# Side-chain changes in a minibinder against a Chloroflexota STAS domain protein

Target, a STAS domain-containing protein from a Chloroflexota bacterium: MPRVLGASRNTAKPFGLADRMPVRDESQGDKMEITITQAASPKAVTVMHLHGNVDSTTFEQFQNAAADLIAQGARDMVIDLTQTPYMSSAGLRALNVIYNSLRDENATRSDINAGVVKGTYKSPHLKLAAPSKRVLETLKMSGFDMFLEIHPNVASAVASF

Starting binder, 63 residues: EEEEEDREFEAAAALYRYYRRAKKKSEGGEEEREEAERPIIYYIQYLLNGDREFLLLLLRASQ

Folding the sequences together gives this model.
């Protein structure tokens, strides 16, 4: 067979159809729904409503949705946890990524660190609302309450901007 | 890749919980409270900066 440079139809699957596995469509229970609302006070506040757990199977959906909103200009955000029964370490990592995306680059890190220790710093751009008792405990046990405001409801979080 | 970052995050959070408990139970003078505070600060700096150097400082403080 002569060698031919350029296009080739040699992407044939190595072992054919025997390597295909049937995929059972049982995506129930692990899917998270995210809805977005906008509020005013006096700036625009973007509220992300999370419906479902934030865990290893859903954290990317949460993180990517926030990244898209930030890329579209969202600066002040509330994460509504009313319908989020559970948040894992993966969810906390996603939340930390979102915090850092919204962090003011002009604030010095030493001032932020000192304020966190003294209890005088909280993020001015990212706030949490209505966590369940379980999620609130998770946030406190990982120290997220040291730098994020946690409000009992969305209205309180929005008003605090 | 991401599994290793999750394990690092969980390890850091566990150390934070240990030192937070130690700070809360410290009934000694201000120096004992400040000693327990240093690892907590390293953990927060790790979160806020994403700099693995602070994770290493936290691990050393746990020695």
């Amino acid at each position: 067979m002569p060698r031919v440079l350029g296009a080739s139809r040699n992407t044939a699957k190595p072992f054919g159809l025997a390597d295909r596995m049937p995929v059972r469509d049982e995506s129930q229970g692990d899917k998270m729904e995210i809805t977005i609302t906008q509020a005013a006070s006096p700036k625009a506040v973007t509220v992300m409503h999370l419906h479902g757990n934030v865990d290893s199977t859903t954290f990317e959906q949460f993180q990517n949705a926030a990244a898209d909103l930030i890329a579209q200009g969202a600066r002040d955000m509330v994460i509504d946890l009313t319908q989020t029964p559970y948040m894992s370490s993966a969810g906390l990592r996603a939340l930390n990524v979102i915090y850092n995306s919204l962090r003011d680059e002009n604030a010095t890190r030493s001032d932020i660190n000192a304020g966190v220790v003294k209890g005088t710093y909280k993020s001015p751009h990212l706030k949490l609302a209505a966590p369940s008792k379980r999620v609130l405990e998770t946030l406190k046990m990982s120290g997220f309450d040291m730098f994020l405001e946690i409000h009992p409801n969305v209205a309180s979080a929005v008003a605090s901007f | 890749e991401e599994e290793e970052e999750d394990r690092e995050f969980e390890a850091a959070a566990a150390l934070y919980r240990y030192y937070r408990r130690a700070k809360k139970k410290s009934e000694g003078g201000e120096e004992e409270r400040e000693e327990a505070e240093r690892p907590i600060i390293y953990y927060i700096q790790y979160l806020l900066n994403g700099d693995r150097e602070f994770l290493l400082l936290l691990l050393r403080a746990s020695q």

The target site was largely helical. It combined nonpolar side chains (Leu92, Ile112, Val116, Val117, Met141, Phe144, Met146, Phe147) with polar ones, including Ser89, Arg93, Asn96, Arg109, Asn113 and Ser142. The binder met it with helices 1 and 2.

All structures and binding effects were computed, not measured experimentally. Each mutant was made from, and compared with, the best design up to that point, called the template.

## 1. Glu10→Ser and Tyr16→Gln

According to the prediction, Glu10→Ser with Tyr16→Gln made the binder far worse at holding the target, and the template was kept. In helix 1, Glu10 had hydrogen-bonded to target Ser89, while Tyr16 had rested against Met141, Ser142, Gly143 and Met146. The mutant could not be placed reliably. Serine's shorter reach, the loss of the aromatic ring, or both may have been responsible.

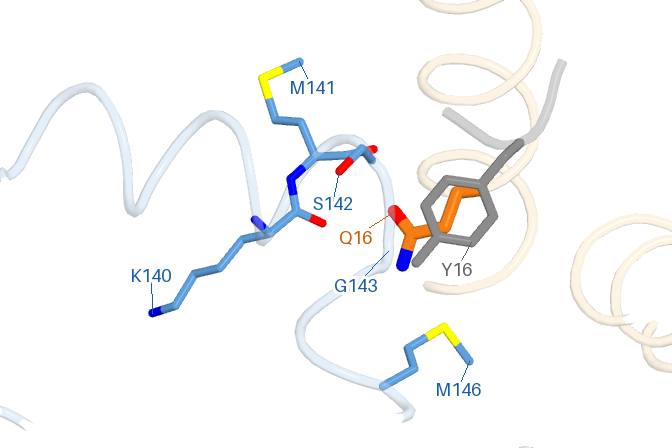
Tyr16→Gln near target Met141, Ser142, Gly143 and Met146, with the old side chain gray, the new one orange and target residues blue. Each close-up shows one of several predicted models, with close polar atoms joined by dashes; the text counts only contacts that most of the models share.

## 2. Asp6→Glu and Tyr43→Gln

With Asp6→Glu and Tyr43→Gln, predicted binding suffered severely, and neither change was retained. Asp6 in helix 1 had formed a salt bridge with target Arg93. Tyr43 in helix 2 had lain against Ser142 and hydrogen-bonded to its backbone. No dependable complex emerged. Glutamate preserved the charge whereas glutamine gave up a rigid ring, making position 43 the likelier, though unproven, cause.

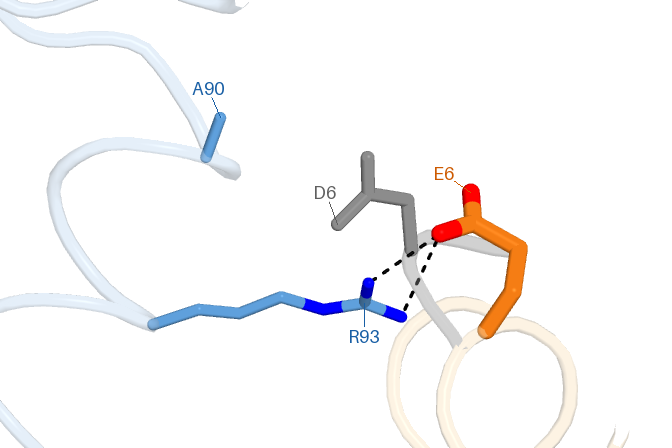
Asp6→Glu beside target Ala90 and Arg93.

## 3. Arg17→Tyr and Tyr43→Asp

Given Arg17→Tyr and Tyr43→Asp, the binder was expected to bind far worse, so the template stood. Arg17 in helix 1 had leaned on target Met141, and Tyr43 had engaged Ser142. The mutant's position was uncertain. Aspartate was probably too short to reach the backbone as tyrosine had, and a stiff ring may have substituted poorly for flexible arginine.

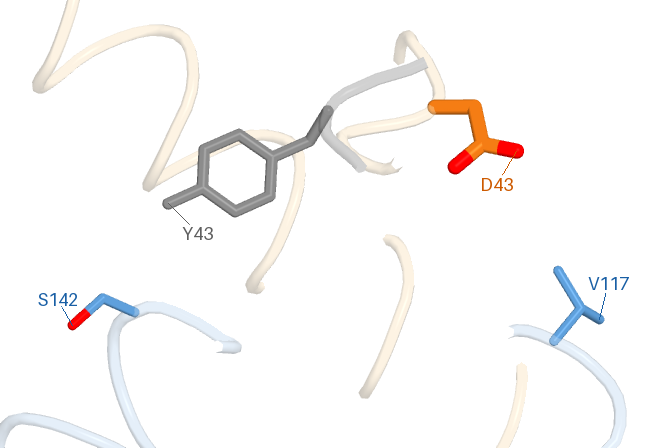
Tyr43→Asp near target Val117 and Ser142, with the mutant laid onto the template's pose.

## 4. Tyr43→Phe and Leu47→Gln

As long as Tyr43→Phe and Leu47→Gln were included, the binder fell far short of the template in the prediction; both were dropped. Leu47 in helix 2 had fitted against target Asn96 and Phe147, with backbone hydrogen bonds to Asn96 and Asn100. No credible binding mode remained. Phenylalanine lacked the hydroxyl for bonding to Ser142, and glutamine brought a polar amide to an aromatic surface. Either could explain the loss.

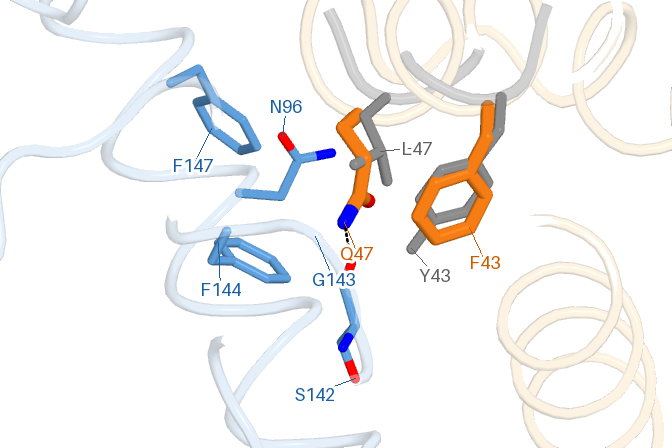
Leu47→Gln and Tyr43→Phe among target Asn96, Ser142, Phe144 and Phe147.

## 5. Tyr16→Val

Relative to the template, Tyr16→Val gave a poorer predicted binder and was rejected. The ring had covered target Met141, Ser142, Gly143 and Met146, whereas the valine mutant had no well-defined placement. This single change suggested that nonpolar character alone was insufficient, and that the position needed tyrosine's reach or broad, flat face.

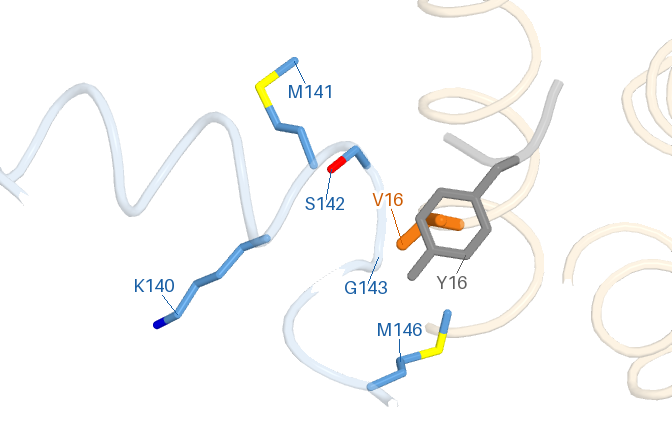
Tyr16→Val beside target Lys140 to Gly143 and Met146.

## 6. Tyr16→Val and Leu48→Asn

When changed by Tyr16→Val and Leu48→Asn, the binder was predicted to bind less strongly, and it was set aside. Besides removing the ring at position 16, this put a small amide in helix 2 where Leu48 had met target Tyr99 and Phe147. The complex was again uncertain. Since Tyr16→Val was unfavorable alone, the pair revealed little about position 48.

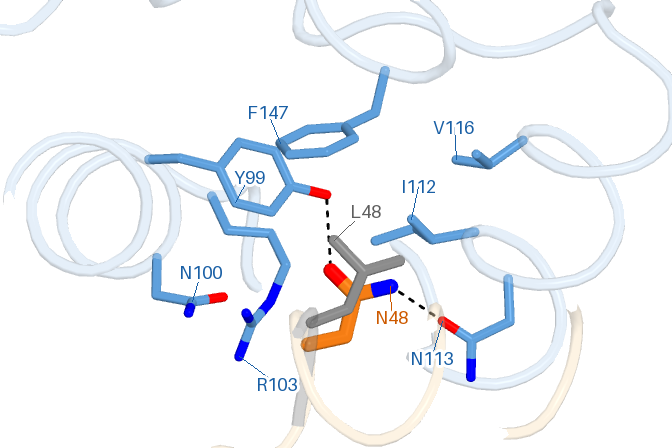
Leu48→Asn near target Tyr99, Ile112, Val116 and Phe147.

## 7. Glu37→Pro

The prediction was that Glu37→Pro left the binder far worse at holding the target, so glutamate stayed. Glu37 had only grazed target Val117, which hardly explained why the mutant could not be docked with confidence. Proline lacks the backbone NH used in helical hydrogen bonding and may have distorted helix 2.

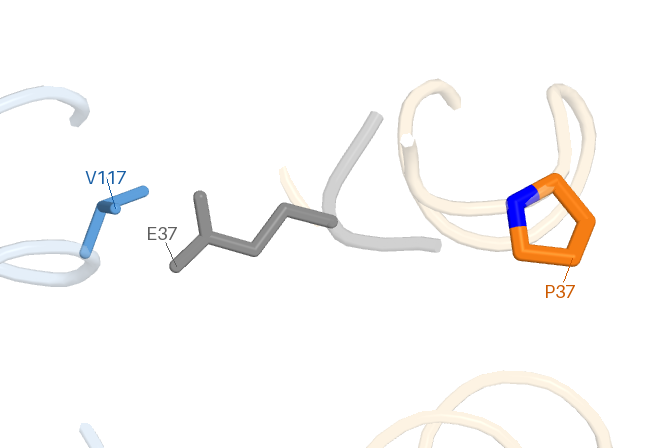
Glu37→Pro near target Val117, with the mutant superimposed on the template's pose.

## 8. Tyr16→Ile and Gln45→Tyr

For Tyr16→Ile with Gln45→Tyr, computed binding deteriorated sharply, and the template was unchanged. Gln45 in helix 2 had sat against target Asn113. No trustworthy arrangement was found for the mutant. Isoleucine, branched near the backbone like valine, probably could not cover the Met141 to Gly143 stretch, while tyrosine may have been too bulky beside Asn113.

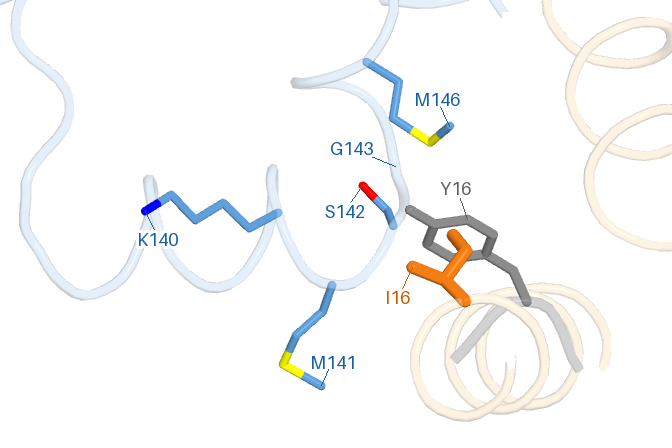
Tyr16→Ile facing target Met141, Ser142, Gly143 and Met146.

## 9. Tyr16→Val and Arg17→Met

Once given Tyr16→Val and Arg17→Met, the binder was predicted to bind far worse and was discarded. Both original residues had contacted target Met141, and without them the pose was unresolved. The decline exceeded that of Tyr16→Val alone, suggesting that arginine's length or polar tip offered something methionine did not, at least in this background.

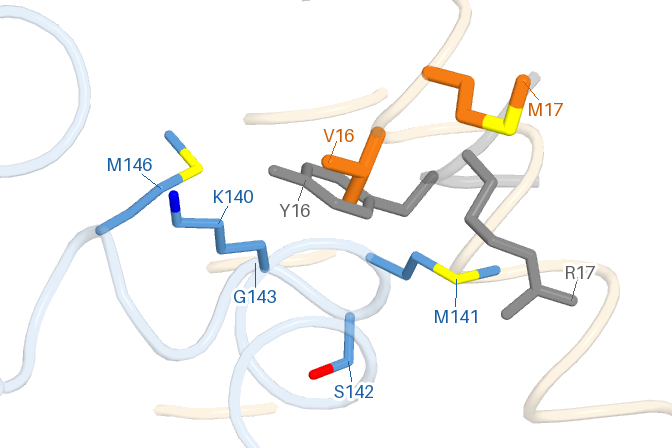
Tyr16→Val and Arg17→Met near target Lys140, Met141, Ser142 and Met146.

## 10. Asn49→His

With Asn49→His included, the binder was expected to outbind the template, and this mutant replaced it. Asn49 in helix 2 had lain against target Arg109. Histidine kept that contact, reached Ile112 and hydrogen-bonded to Asn113. A ring able both to pack and to form hydrogen bonds apparently suited this mixed surface.

Elsewhere, binder Glu2 gained a salt bridge with Arg93, Gln45 a hydrogen bond to Asn113, and Leu48 a backbone hydrogen bond to Tyr99. Glu10 lost its hydrogen bond to Ser89, and Tyr16 and Ile41 lost their packing against Met146 and Val117, respectively.

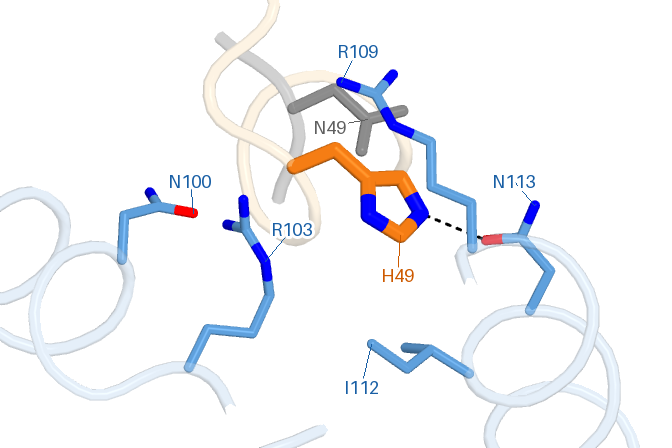
Asn49→His among target Arg103, Arg109, Ile112 and Asn113.

## 11. Glu2→Leu and Leu48→Asn

Compared with the new template, Glu2→Leu and Leu48→Asn made a much poorer predicted binder, and neither was adopted. Glu2 in helix 1 had paired with target Arg93. Leu48 had nestled against Ile112, Val116 and Phe147, its backbone bonded to Tyr99 and Arg103. The mutant's binding mode was unclear. Removing the charge and placing an amide among nonpolar side chains were both plausible causes.

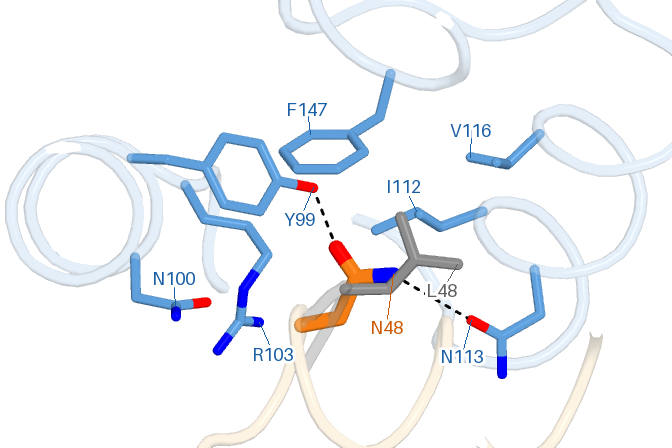
Leu48→Asn among target Tyr99, Arg103, Ile112, Val116 and Phe147.

## 12. Leu47→Phe and Leu48→Met

Changed by Leu47→Phe and Leu48→Met, the binder held the target much less strongly in the model, so both leucines remained. Leu47 had contacted target Phe144 and Phe147, and Leu48 had contacted Ile112, Val116 and Phe147. Although both replacements were hydrophobic, no convincing complex resulted. Shape therefore seemed to matter at one or both positions.

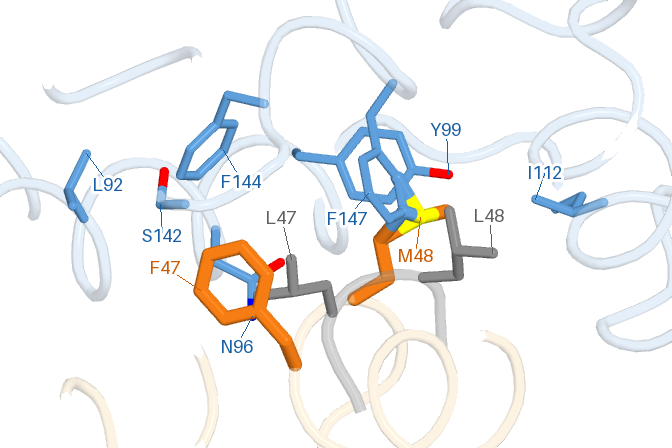
Leu47→Phe and Leu48→Met near target Leu92, Ile112, Phe144 and Phe147.

## 13. Glu5→Lys and Tyr43→Ala

By the prediction, Glu5→Lys with Tyr43→Ala made the binder far worse at holding the target, and the pair was rejected. Glu5 in helix 1 had formed a salt bridge with target Arg93, which lysine would tend to repel. Alanine could supply neither Tyr43's packing nor its hydrogen bond at Ser142. The mutant had no reliable pose, and the two effects were inseparable.

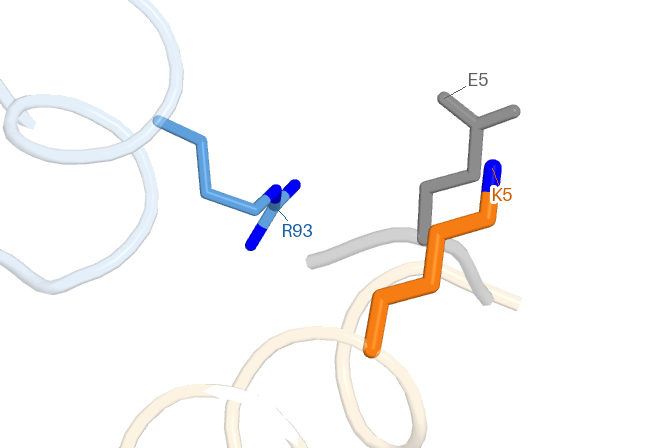
Glu5→Lys beside target Arg93.

## 14. Ala13→Leu and Gln45→Leu

With Ala13→Leu and Gln45→Leu, predicted binding improved, and both changes entered the template. Ala13 in helix 1 had scarcely reached target Ser142, whereas leucine settled against it. Position 45 exchanged a hydrogen bond to Asn113 for packing against Asn113 and Val116. Fuller nonpolar contact probably helped, although neither change could be credited alone.

Binder Glu10 regained its hydrogen bond to Ser89 while losing its packing there, Arg17 bonded to the Met141 backbone, and Asp6 packed against Arg93. The Glu2 salt bridge and the bond from Leu47's backbone to Asn96 were lost.

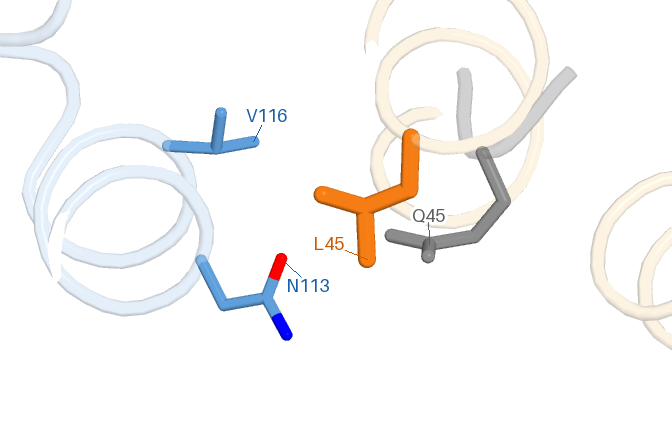
Gln45→Leu next to target Asn113 and Val116.

## 15. Phe9→His and Arg20→Tyr

Given Phe9→His and Arg20→Tyr, both in helix 1, the binder was expected to bind far worse, and the template was retained. Phe9 had been seated against target Leu92, Arg93 and Phe144, while Arg20 had only brushed Lys140 and Met141. The mutant could not be positioned confidently. A smaller, more polar ring at position 9 was the more obvious suspect, but it was not tested alone.

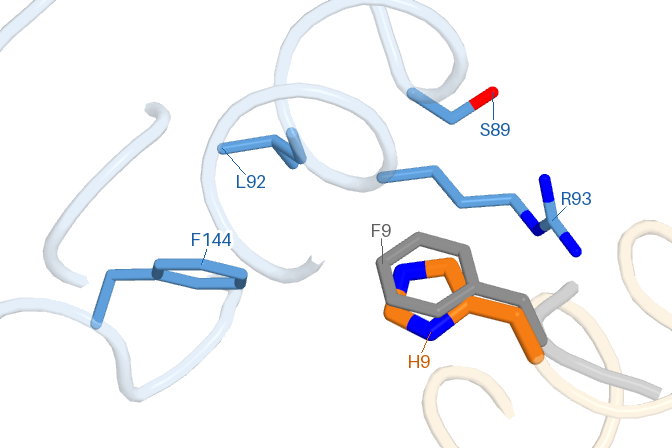
Phe9→His near target Ser89, Leu92, Arg93 and Phe144, with the mutant overlaid on the template's pose.

## 16. Leu47→Ile

As long as it carried Leu47→Ile, the binder was predicted to underperform the template, so leucine was kept. Isoleucine still touched target Phe144 and Phe147, but the packing against Asn96 and the backbone hydrogen bond to Asn100 disappeared. Because the residues are isomers, the loss probably came from moving the branch closer to the backbone.

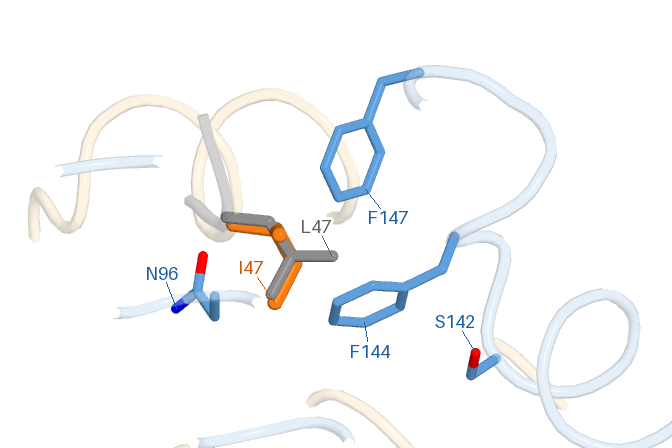
Leu47→Ile among target Asn96, Ser142, Phe144 and Phe147.

## 17. Asp6→Ala and Ile44→Leu

Relative to the template, Asp6→Ala and Ile44→Leu produced a better predicted binder, and both were carried forward. Ala6 still lay against target Arg93 but could not form aspartate's salt bridge. In helix 2, Leu44 kept isoleucine's contacts with Val116 and Met146 but not Gly143. Binder Leu47 recovered its backbone bond to Asn96, while Ile40 lost its packing against Met146.

These contacts did not readily explain the gain. Both new residues favor helices more than those they replaced, which may have contributed.

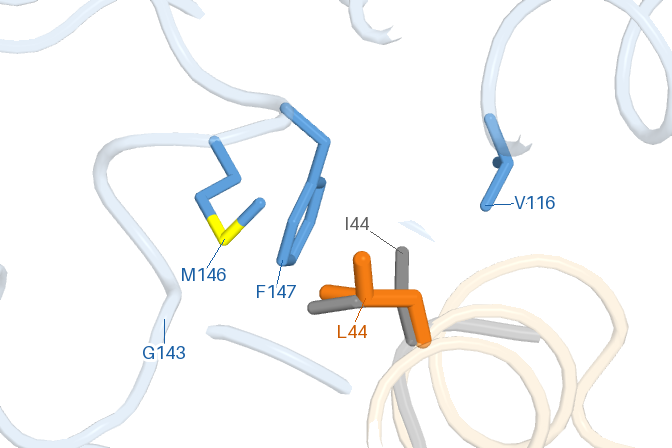
Ile44→Leu near target Val116, Gly143, Met146 and Phe147.

## The final design and what the target favors

The best design overall: EEEEEAREFEAALALYRYYRRAKKKSEGGEEEREEAERPIIYYLLYLLHGDREFLLLLLRASQ

It carried Asp6→Ala, Ala13→Leu, Ile44→Leu, Gln45→Leu and Asn49→His. Its predicted binding was far better than that of the starting binder, and its interface was modelled with confidence.

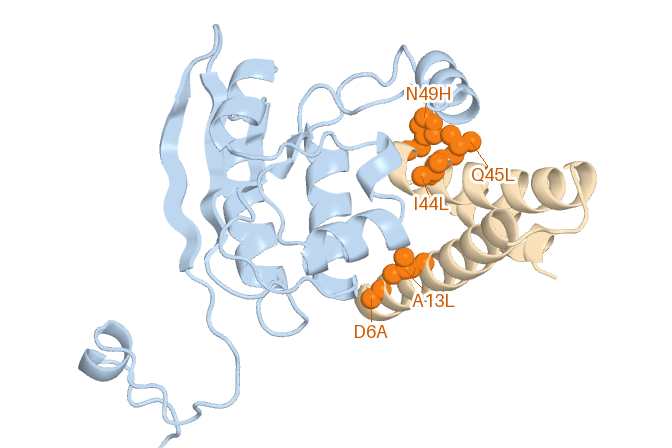
The final complex, with the target pale blue, the binder pale orange and side chains differing from the start as orange spheres.

On helix 2, the predictions favored leucines at binder positions 44, 45, 47 and 48, spread over target Ile112, Val116, Phe144, Met146 and Phe147. Beside them they favored His49, which packed against Arg109 and Ile112 and hydrogen-bonded to Asn113. Tyr43 supplied a hydrogen bond to the Ser142 backbone and was never replaced with benefit, although it was changed only in pairs.

On helix 1, the favored design placed Phe9 against target Leu92 and Phe144, Leu13 against Ser142, and Tyr16 and Arg17 along Met141 to Gly143. Acidic residues met the target's arginines: Glu2 and Glu5 at Arg93, and loop residue Asp51 at Arg109. An acid at position 6 appeared dispensable.

The predictions argued most directly against valine at 16, isoleucine at 47 and proline at 37 within helix 2. Less certainly, since the evidence came from paired changes, they disfavored polar replacements at 9, 47 and 48, loss of the tyrosine at 43, and a positive charge facing Arg93.